# Side chains at the interface of a minibinder and a cupin protein

Our target was a cupin domain-containing protein from Burkholderiales.

Target sequence: MKNAMPSIFPLRRKSVALLVYGSVLAATMSIAYSQSSGPTDTKGATNRDMANIKLDEQISDHTGRQLRARQITIQPGGHVAAHSHKDRPTLEYVVEGNVVEIRNGVEVPHSAGEVVTATKDVTHWWENRSDKPVVLMPVDLYKP

Starting minibinder: MIEELEAELARLREEVIAKYMTDGNFALNPPPDPKKSEEYQEYVRMQERIHRVERELAEARAA

Here is the predicted structure of the unmutated complex.
Amino acid sequence: MKNAMPSIFPLRRKSVALLVYGSVLAATMSIAYSQSSGPTDTKGATNRDMANIKLDEQISDHTGRQLRARQITIQPGGHVAAHSHKDRPTLEYVVEGNVVEIRNGVEVPHSAGEVVTATKDVTHWWENRSDKPVVLMPVDLYKP
Amino acid sequence: MIEELEAELARLREEVIAKYMTDGNFALNPPPDPKKSEEYQEYVRMQERIHRVERELAEARAA
């Protein structure tokens, strides 16, 4: 039995290597945006204001900003338009679900319980590729 | 043709993000009265232009 090497083993070793590289290339090409800009519209997502603190009388060194909390709900198959966090630092808590962030052209999966930081160099969007709702709670320094 | 359309699309998307998607996301937070906001109406027109370029690019790639 040790001498009976099935023809599958040699074929599997050669074919697996070729298929693996081929599959990786195809998957990479199919999920990469060559432009990395992303959608400029929102689909199946809503925003609800939760709370804000106007900073005019809270701290002295401000420029009319608010500390703002919102809730964003993204339905299955929905997405949030691409946006920049230049001048709007944000902490985004993933309240519910599994969401994909496309951050500066790179896909990053996130799960409930994670807090995602968005600093001045971040341009990103969110996709709900799951079959359940995603709920995010961003808290930002916002100037209306 | 395709390269030109790709470049135009990238430029339009960068412009929309820079103008309308930094302090507020018009696609998620429209102004209270969108019909009376010239800035929001310009955003809508840029979106229409982006969608047109997207359709042209898809057609060119399918040819």
């Amino acid at each position: 039995m040790k001498n009976a090497m099935p023809s599958i083993f040699p074929l599997r070793r050669k074919s697996v290597a070729l298929l693996v590289y081929g599959s990786v290339l195809a998957a990479t090409m199919s999920i990469a945006y060559s432009q990395s800009s992303g959608p400029t519209d929102t689909k199946g997502a809503t925003n609800r204001d939760m709370a804000n603190i106007k900073l005019d009388e809270q701290i002295s060194d401000h420029t009319g900003r608010q500390l703002r909390a919102r809730q964003i709900t993204i339905q299955p198959g929905g997405h949030v338009a691409a946006h920049s966090h230049k001048d709007r630092p944000t902490l985004e808590y993933v309240v519910e679900g599994n969401v994909v962030e496309i951050r500066n052209g790179v896909e990053v999966p996130h799960s409930a319980g994670e807090v995602v930081t968005a600093t001045k160099d971040v341009t990103h969007w969110w996709e709900n590729r799951s079959d359940k709702p995603v709920v995010l709670m961003p808290v930002d320094l916002y100037k209306p | 043709m395709i390269e030109e359309l790709e470049a135009e699309l990238a430029r339009l998307r960068e412009e929309v993000i820079a103008k309308y998607m930094t302090d507020g996301n018009f696609a998620l937070n429209p102004p209270p009265d969108p019909k009376k906001s010239e800035e929001y109406q310009e955003y809508v027109r840029m979106q229409e232009r982006i969608h047109r370029v997207e359709r042209e690019l898809a057609e060119a790639r399918a040819a």

No affinity experiments lie behind what follows: the structures and outcomes alike are computed predictions.

## The binder's loop and first helix

The first candidate carried Met21His, in the loop between the binder's helices, and predicted affinity rose. Methionine had rested against the target's His83 while its backbone hydrogen-bonded to that of Ser84. Histidine kept those contacts, reached the target's Thr40 and added a hydrogen bond to the backbone of Ala82.

A compact ring that can both pack and hydrogen-bond probably suited this partly polar surface. Elsewhere, binder Leu28 lost contact with target Ile72, and binder Tyr43 lost its bond to the target's Thr40 backbone. This design became the baseline, the best so far and the parent of the next candidate.

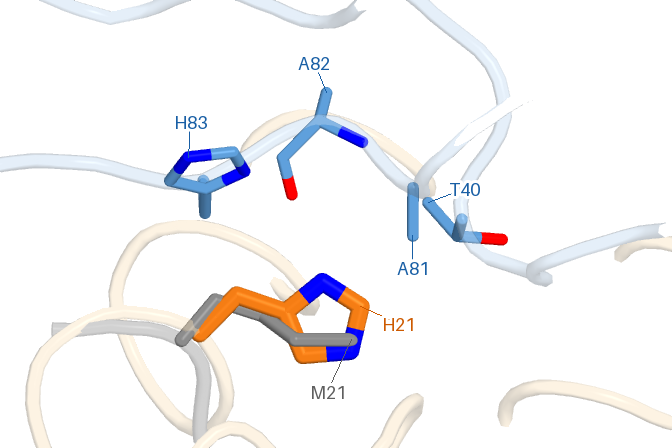
Met21His, with the old side chain in gray, the new one in orange, and target residues Thr40, Ala81, Ala82 and His83 in blue. Only one of the repeated predictions is pictured each time, with dashes for its possible hydrogen bonds; only those that persist from model to model count as bonds in the text.

Val16Ala, in helix 1, was predicted to weaken binding. Alanine still touched the target's Thr40, as valine had, though a lone methyl group presumably covered it less well. The binder's Tyr43 regained its bond to that threonine's backbone, but His21 lost its bond to target Ala82. Valine stayed.

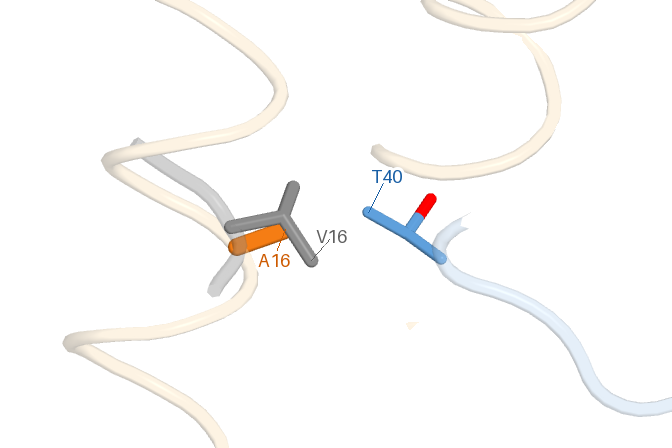
Val16Ala beside the target's Thr40.

Back in the loop came Gly24Asp, and the modelled interface improved greatly. Glycine had only grazed the target's Tyr142. Aspartate lay against that tyrosine, hydrogen-bonded to it and formed salt bridges with the target's Arg68 and Arg70. We can infer that a carboxylate supplied what this positively charged, donor-rich patch had lacked. Asp24 joined His21 in the baseline.

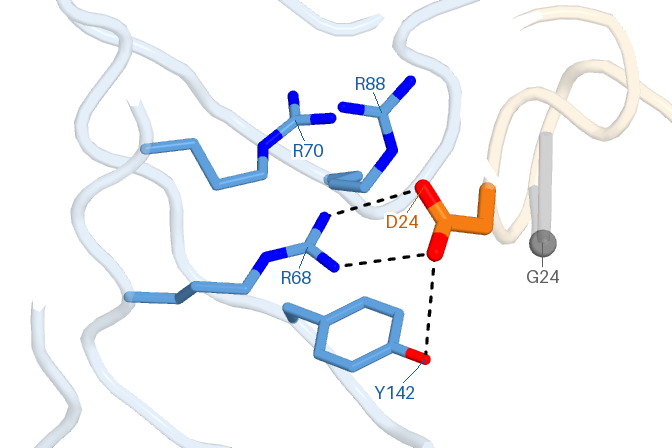
Gly24Asp with target residues Arg68, Arg70, Arg88 and Tyr142.

Next door, Asp23Asn left predicted affinity essentially unchanged. Aspartate had made only glancing contact with the target's Arg88 and Tyr142, whereas asparagine hydrogen-bonded to the backbone of Lys143. Perhaps the new bond merely made up for removing a negative charge near an arginine. The mutation was not adopted here.

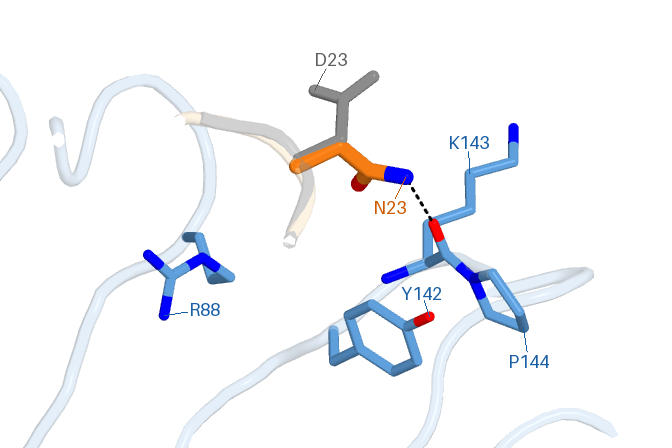
Asp23Asn with the target's Arg88, Tyr142, Lys143 and Pro144.

## The binder's helices and Leu28

In helix 2, Gln47Tyr was strongly disfavored by the calculation. Glutamine had sat against the target's Thr40 and hydrogen-bonded to its side chain and backbone. With tyrosine, the binder could not be placed reliably, so we had no new contacts to inspect. A bulky, rigid ring may have been unable to reproduce the amide's bonding geometry, and Gln47 was retained.

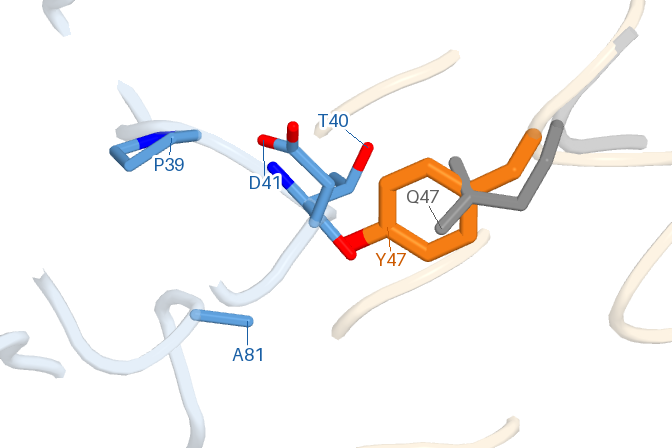
Gln47Tyr, with the variant laid onto the earlier design's pose, near target Pro39, Thr40, Asp41 and Ala81.

Predicted affinity fell with the loop mutation Leu28Tyr. In the baseline, leucine nestled among the target's strand residues Thr46, Asn47, Ile72 and Val80, and tyrosine kept all but Thr46. Farther along the loop, binder Thr22 parted from target Ser84, and binder Asp24 lost its salt bridge to Arg68 and its hydrogen bond to Tyr142. The larger ring seemed to fit only at its neighbors' expense, so leucine remained.

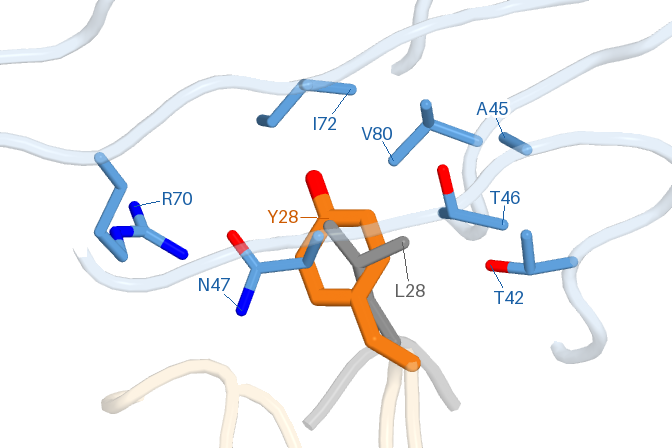
Leu28Tyr among target residues including Thr46, Asn47, Ile72 and Val80.

The next candidate, Arg13Asn in helix 1, was predicted to destabilize the complex. Arginine had leaned on the target's Thr40, and asparagine did so too while also touching Ser37. The contacts therefore did not explain the result. Asparagine's poor helix-forming tendency was one possible cause, and the baseline kept arginine.

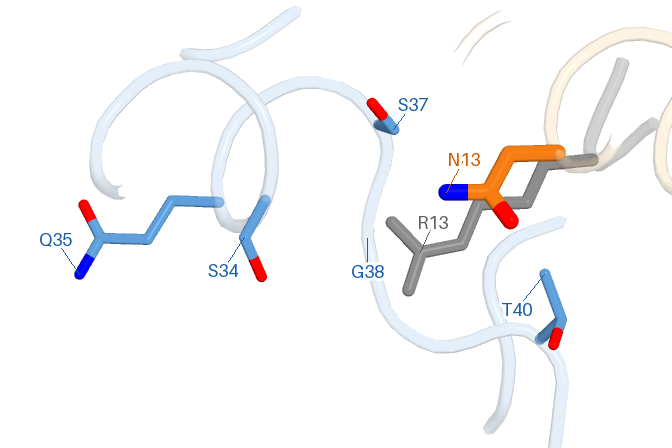
Arg13Asn with target Ser34, Gln35, Ser37, Gly38 and Thr40.

Arg61Lys, near the end of helix 2, made no appreciable difference to predicted binding. Neither side chain held a lasting contact with the target. Exchanging one positive residue for another away from the interface presumably altered little that mattered, and the baseline stood.

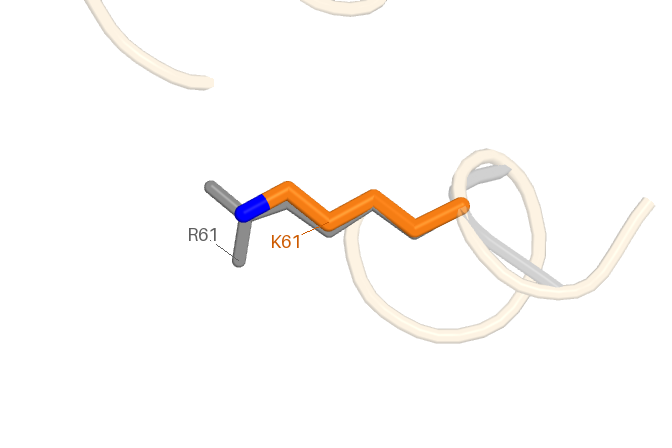
Arg61Lys, with the old binder laid onto the new pose and no target residue close enough to draw.

## The middle of the binder's loop

With Asn25His, the modelled interface deteriorated sharply. Asparagine had hydrogen-bonded to the target's Ala81 backbone and to His83, against which it also packed. Histidine preserved only the packing. Although binder Arg13 picked up target Ser37, the binder's Thr22 came away from Ser84 and its Asp24 from Tyr142. The small amide had probably helped hold this stretch of loop in position, and it was kept.

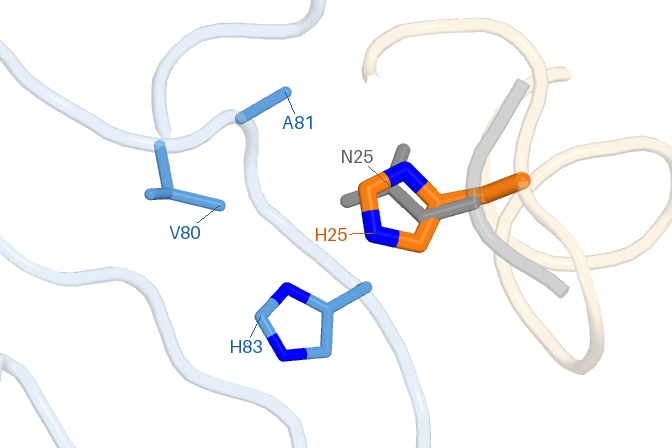
Asn25His beside the target's Val80, Ala81 and His83.

Asp24Leu was predicted to weaken binding. Aspartate's salt bridges and its hold on target Tyr142 gave way to packing between leucine and the target's Val80, Ala81 and His83. Binder Thr22 also lost target Ser84, and binder Leu28 lost target Thr46. Nonpolar contact at a neighboring spot apparently could not replace the carboxylate's polar interactions, so Asp24 stayed.

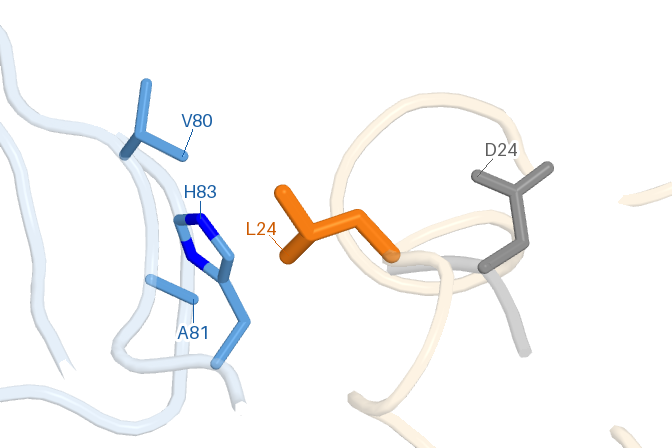
Asp24Leu, with the old binder laid onto the new pose, near target Val80, Ala81 and His83.

Then came Asp23Asn/Asn29Ala/Ile50Thr, two loop mutations and one in helix 2, which together were predicted to strengthen binding. Asn23 again replaced aspartate's faint contacts with a hydrogen bond to the target's Lys143 backbone. Position 29 had skimmed target Asn47 and Arg68, and as alanine skimmed only Asn47. Ile50 had packed against target Thr40, which the smaller threonine scarcely reached, and binder Asp24 lost its salt bridge to Arg68.

These contacts offered no clear account of the gain. Recall that Asp23Asn alone had been neutral, and the other mutations were never tried singly, so we could not credit any one of them. All three entered the baseline.

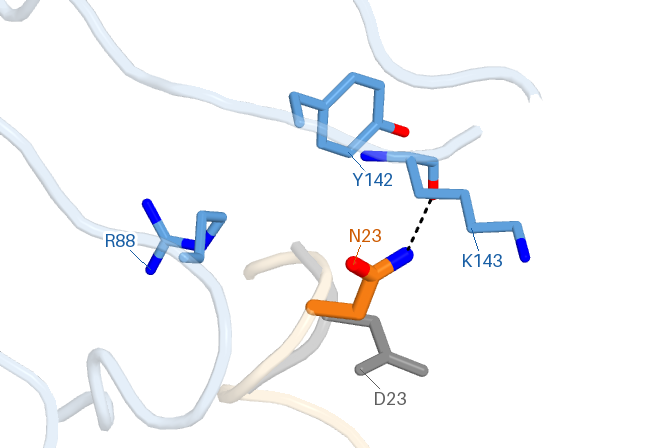
Asp23Asn, from the combined candidate, with target Arg88, Tyr142 and Lys143.

Ile17Leu/Asp24Arg/Ala29Gln changed helix 1 and the loop together, and predicted affinity fell steeply. Leu17 kept isoleucine's contacts with target His83 and Thr123, but not Ser37 or Ala82. Arg24 gave up target Tyr142 and merely brushed His83 and Arg88. Gln29, unlike alanine, hydrogen-bonded to target Asp49 and Arg68.

Around them, binder Asn23 traded its Lys143 bond for bonds to the target backbone at Ser84, Lys86 and Asp87, while the binder's His21 lost Thr40 and its Thr22 lost the bond to Arg88. A positive charge beside the target's arginines was a plausible culprit, though this candidate did not isolate it. None of these mutations was carried forward.

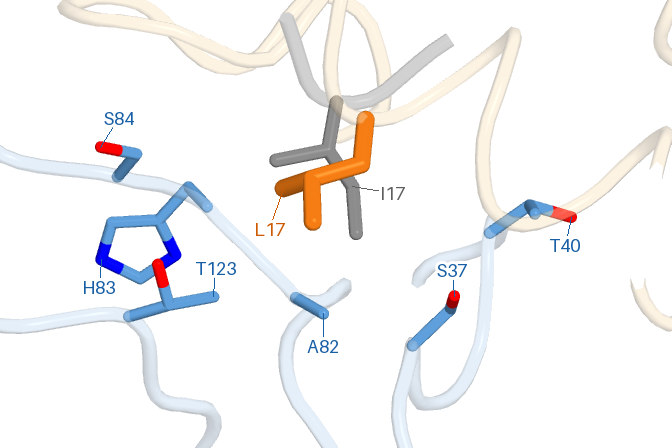
Ile17Leu, from the combined candidate, with target Ser37, Thr40, Ala82, His83, Ser84 and Thr123.

## The target's strands and flanking loops

The calculation strongly disfavored Leu28Gln. In the current baseline, leucine lay across the target's Ala45, Thr46, Asn47 and Ile72. Glutamine instead touched Asn47 and Val80 and hydrogen-bonded to target Arg70 and His83. The binder shifted, separating its Thr22 from target Lys86 and its Asp24 from Tyr142. The amide's new partners may have drawn the loop out of a better position, and leucine was retained.

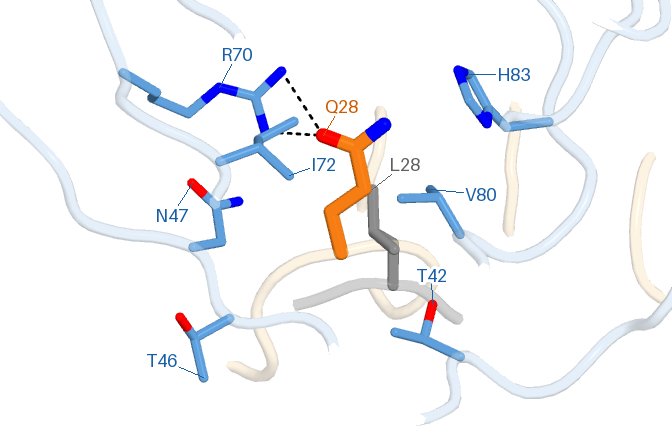
Leu28Gln with target residues including Asn47, Arg70, Ile72, Val80 and His83.

At the same position, Leu28Arg was predicted to destabilize the complex severely. Leucine's packing disappeared, and the new positive charge sat close to the target's Arg70. Binder Asp24 lost Tyr142 and binder Ala27 lost target Asp41. New contacts from binder Glu6 to target Tyr33, and from binder Arg13 to target Ser37 and Gly38, did not compensate.

Leucine stayed. Taken together, tyrosine, glutamine and arginine suggested that this site preferred a medium-sized aliphatic side chain, with repulsion a likely added cost for arginine.

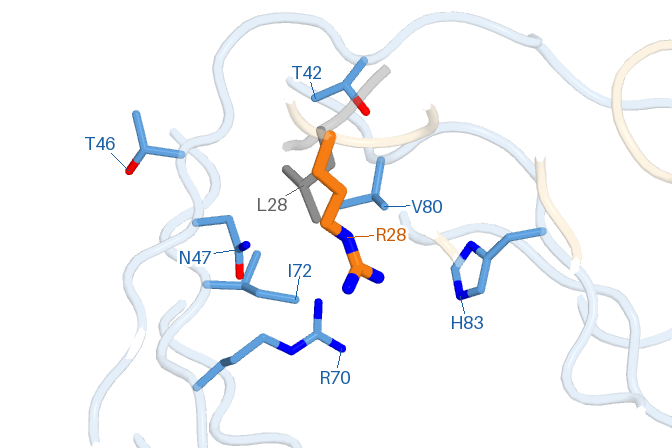
Leu28Arg with target residues including Thr46, Asn47, Arg70 and Ile72.

For Tyr43Thr, in helix 2, predicted affinity fell a long way. Tyrosine had been only lightly in contact with target Thr40, yet the variant yielded no trustworthy bound arrangement. Direct contacts could not explain so large an effect. The ring may have supported the binder's own fold, or the branched threonine may have unsettled the helix. Tyr43 remained.

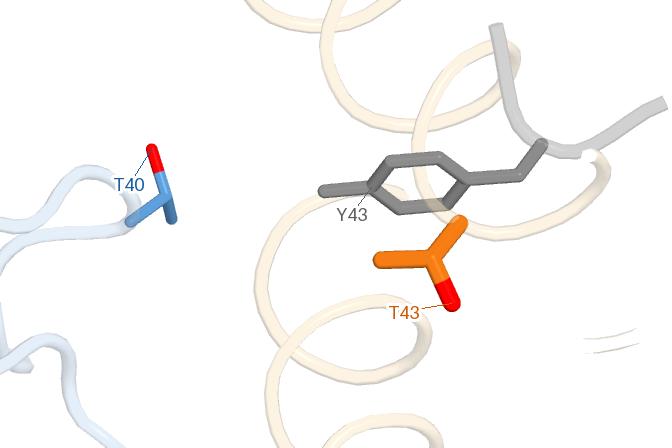
Tyr43Thr near the target's Thr40.

His21Tyr, in the loop, was predicted to weaken binding greatly. Tyrosine preserved the packing against target Thr40 and His83 and the backbone pairing with Ser84. It even added contact with Ala81 and a hydrogen bond to the Thr40 backbone. However, the bond to Ala82 was gone, and binder Ala27 left target Asp41. Since methionine had also lacked the Ala82 bond, histidine's size and bonding geometry seemed the best match of the three, and it stayed.

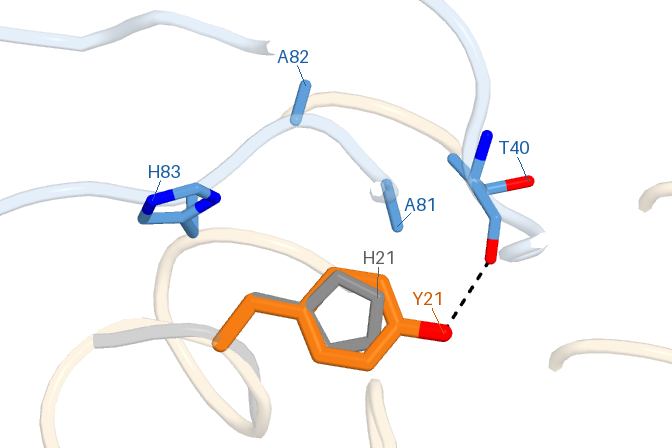
His21Tyr with target Thr40, Ala81, Ala82 and His83.

Two residues along, Asn23Phe made the modelled interface deteriorate markedly. Asparagine's hydrogen bond to the target's Lys143 backbone was replaced by a phenyl ring lying against Asp87, and binder Asp24 lost its grip on Tyr142. A large nonpolar group was probably a poor fit in charged surroundings that had accepted aspartate and asparagine about equally. The baseline was unchanged.

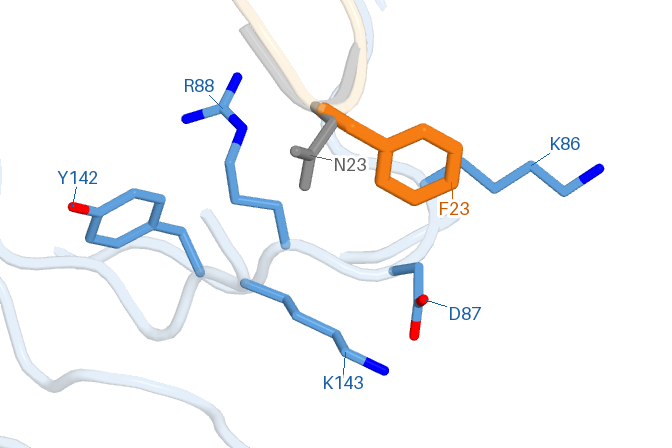
Asn23Phe with target Lys86, Asp87, Arg88, Tyr142 and Lys143.

## The interface as a whole

The best design overall carried Met21His/Asp23Asn/Gly24Asp/Asn29Ala/Ile50Thr. The calculation favored it by a wide margin over the starting minibinder, and its interface was modelled with confidence.

Final sequence: MIEELEAELARLREEVIAKYHTNDNFALAPPPDPKKSEEYQEYVRMQERTHRVERELAEARAA

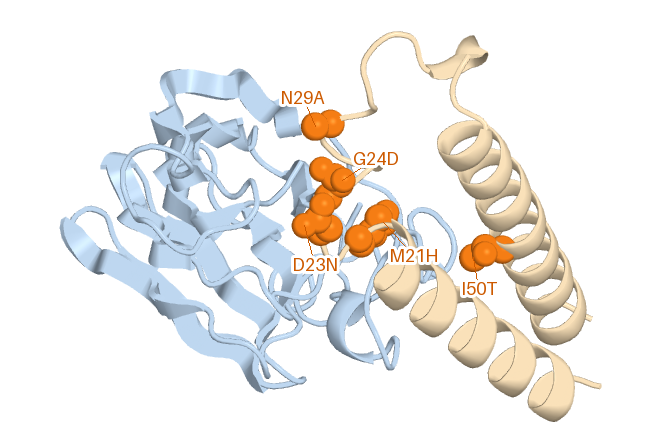
The whole final complex, with the target in pale blue, the binder in pale orange and the side chains that differ from the start as orange spheres.

So what did this target want from a binder? The predictions favored a loop of compact polar side chains: histidine at 21 against the target's Ala82 and His83, aspartate at 24 against Tyr142, and asparagine at 25 bonded to the Ala81 backbone. Asp24's hold on Tyr142 persisted in the final model, although its salt bridges did not. Position 23 accepted aspartate or asparagine, while position 28 did best with leucine lying across the target's strands.

On the binder's helices, the predictions favored keeping Arg13, Val16 and especially the amide of Gln47 around the target's Thr40, along with Tyr43 despite its slight contact. They disfavored larger rings at 21, 23, 25, 28 and 47, a nonpolar replacement at 24, and polar or positive side chains at 28. Above all, they favored keeping the loop's existing contacts intact, since a new contact seldom paid off when its neighbors lost theirs.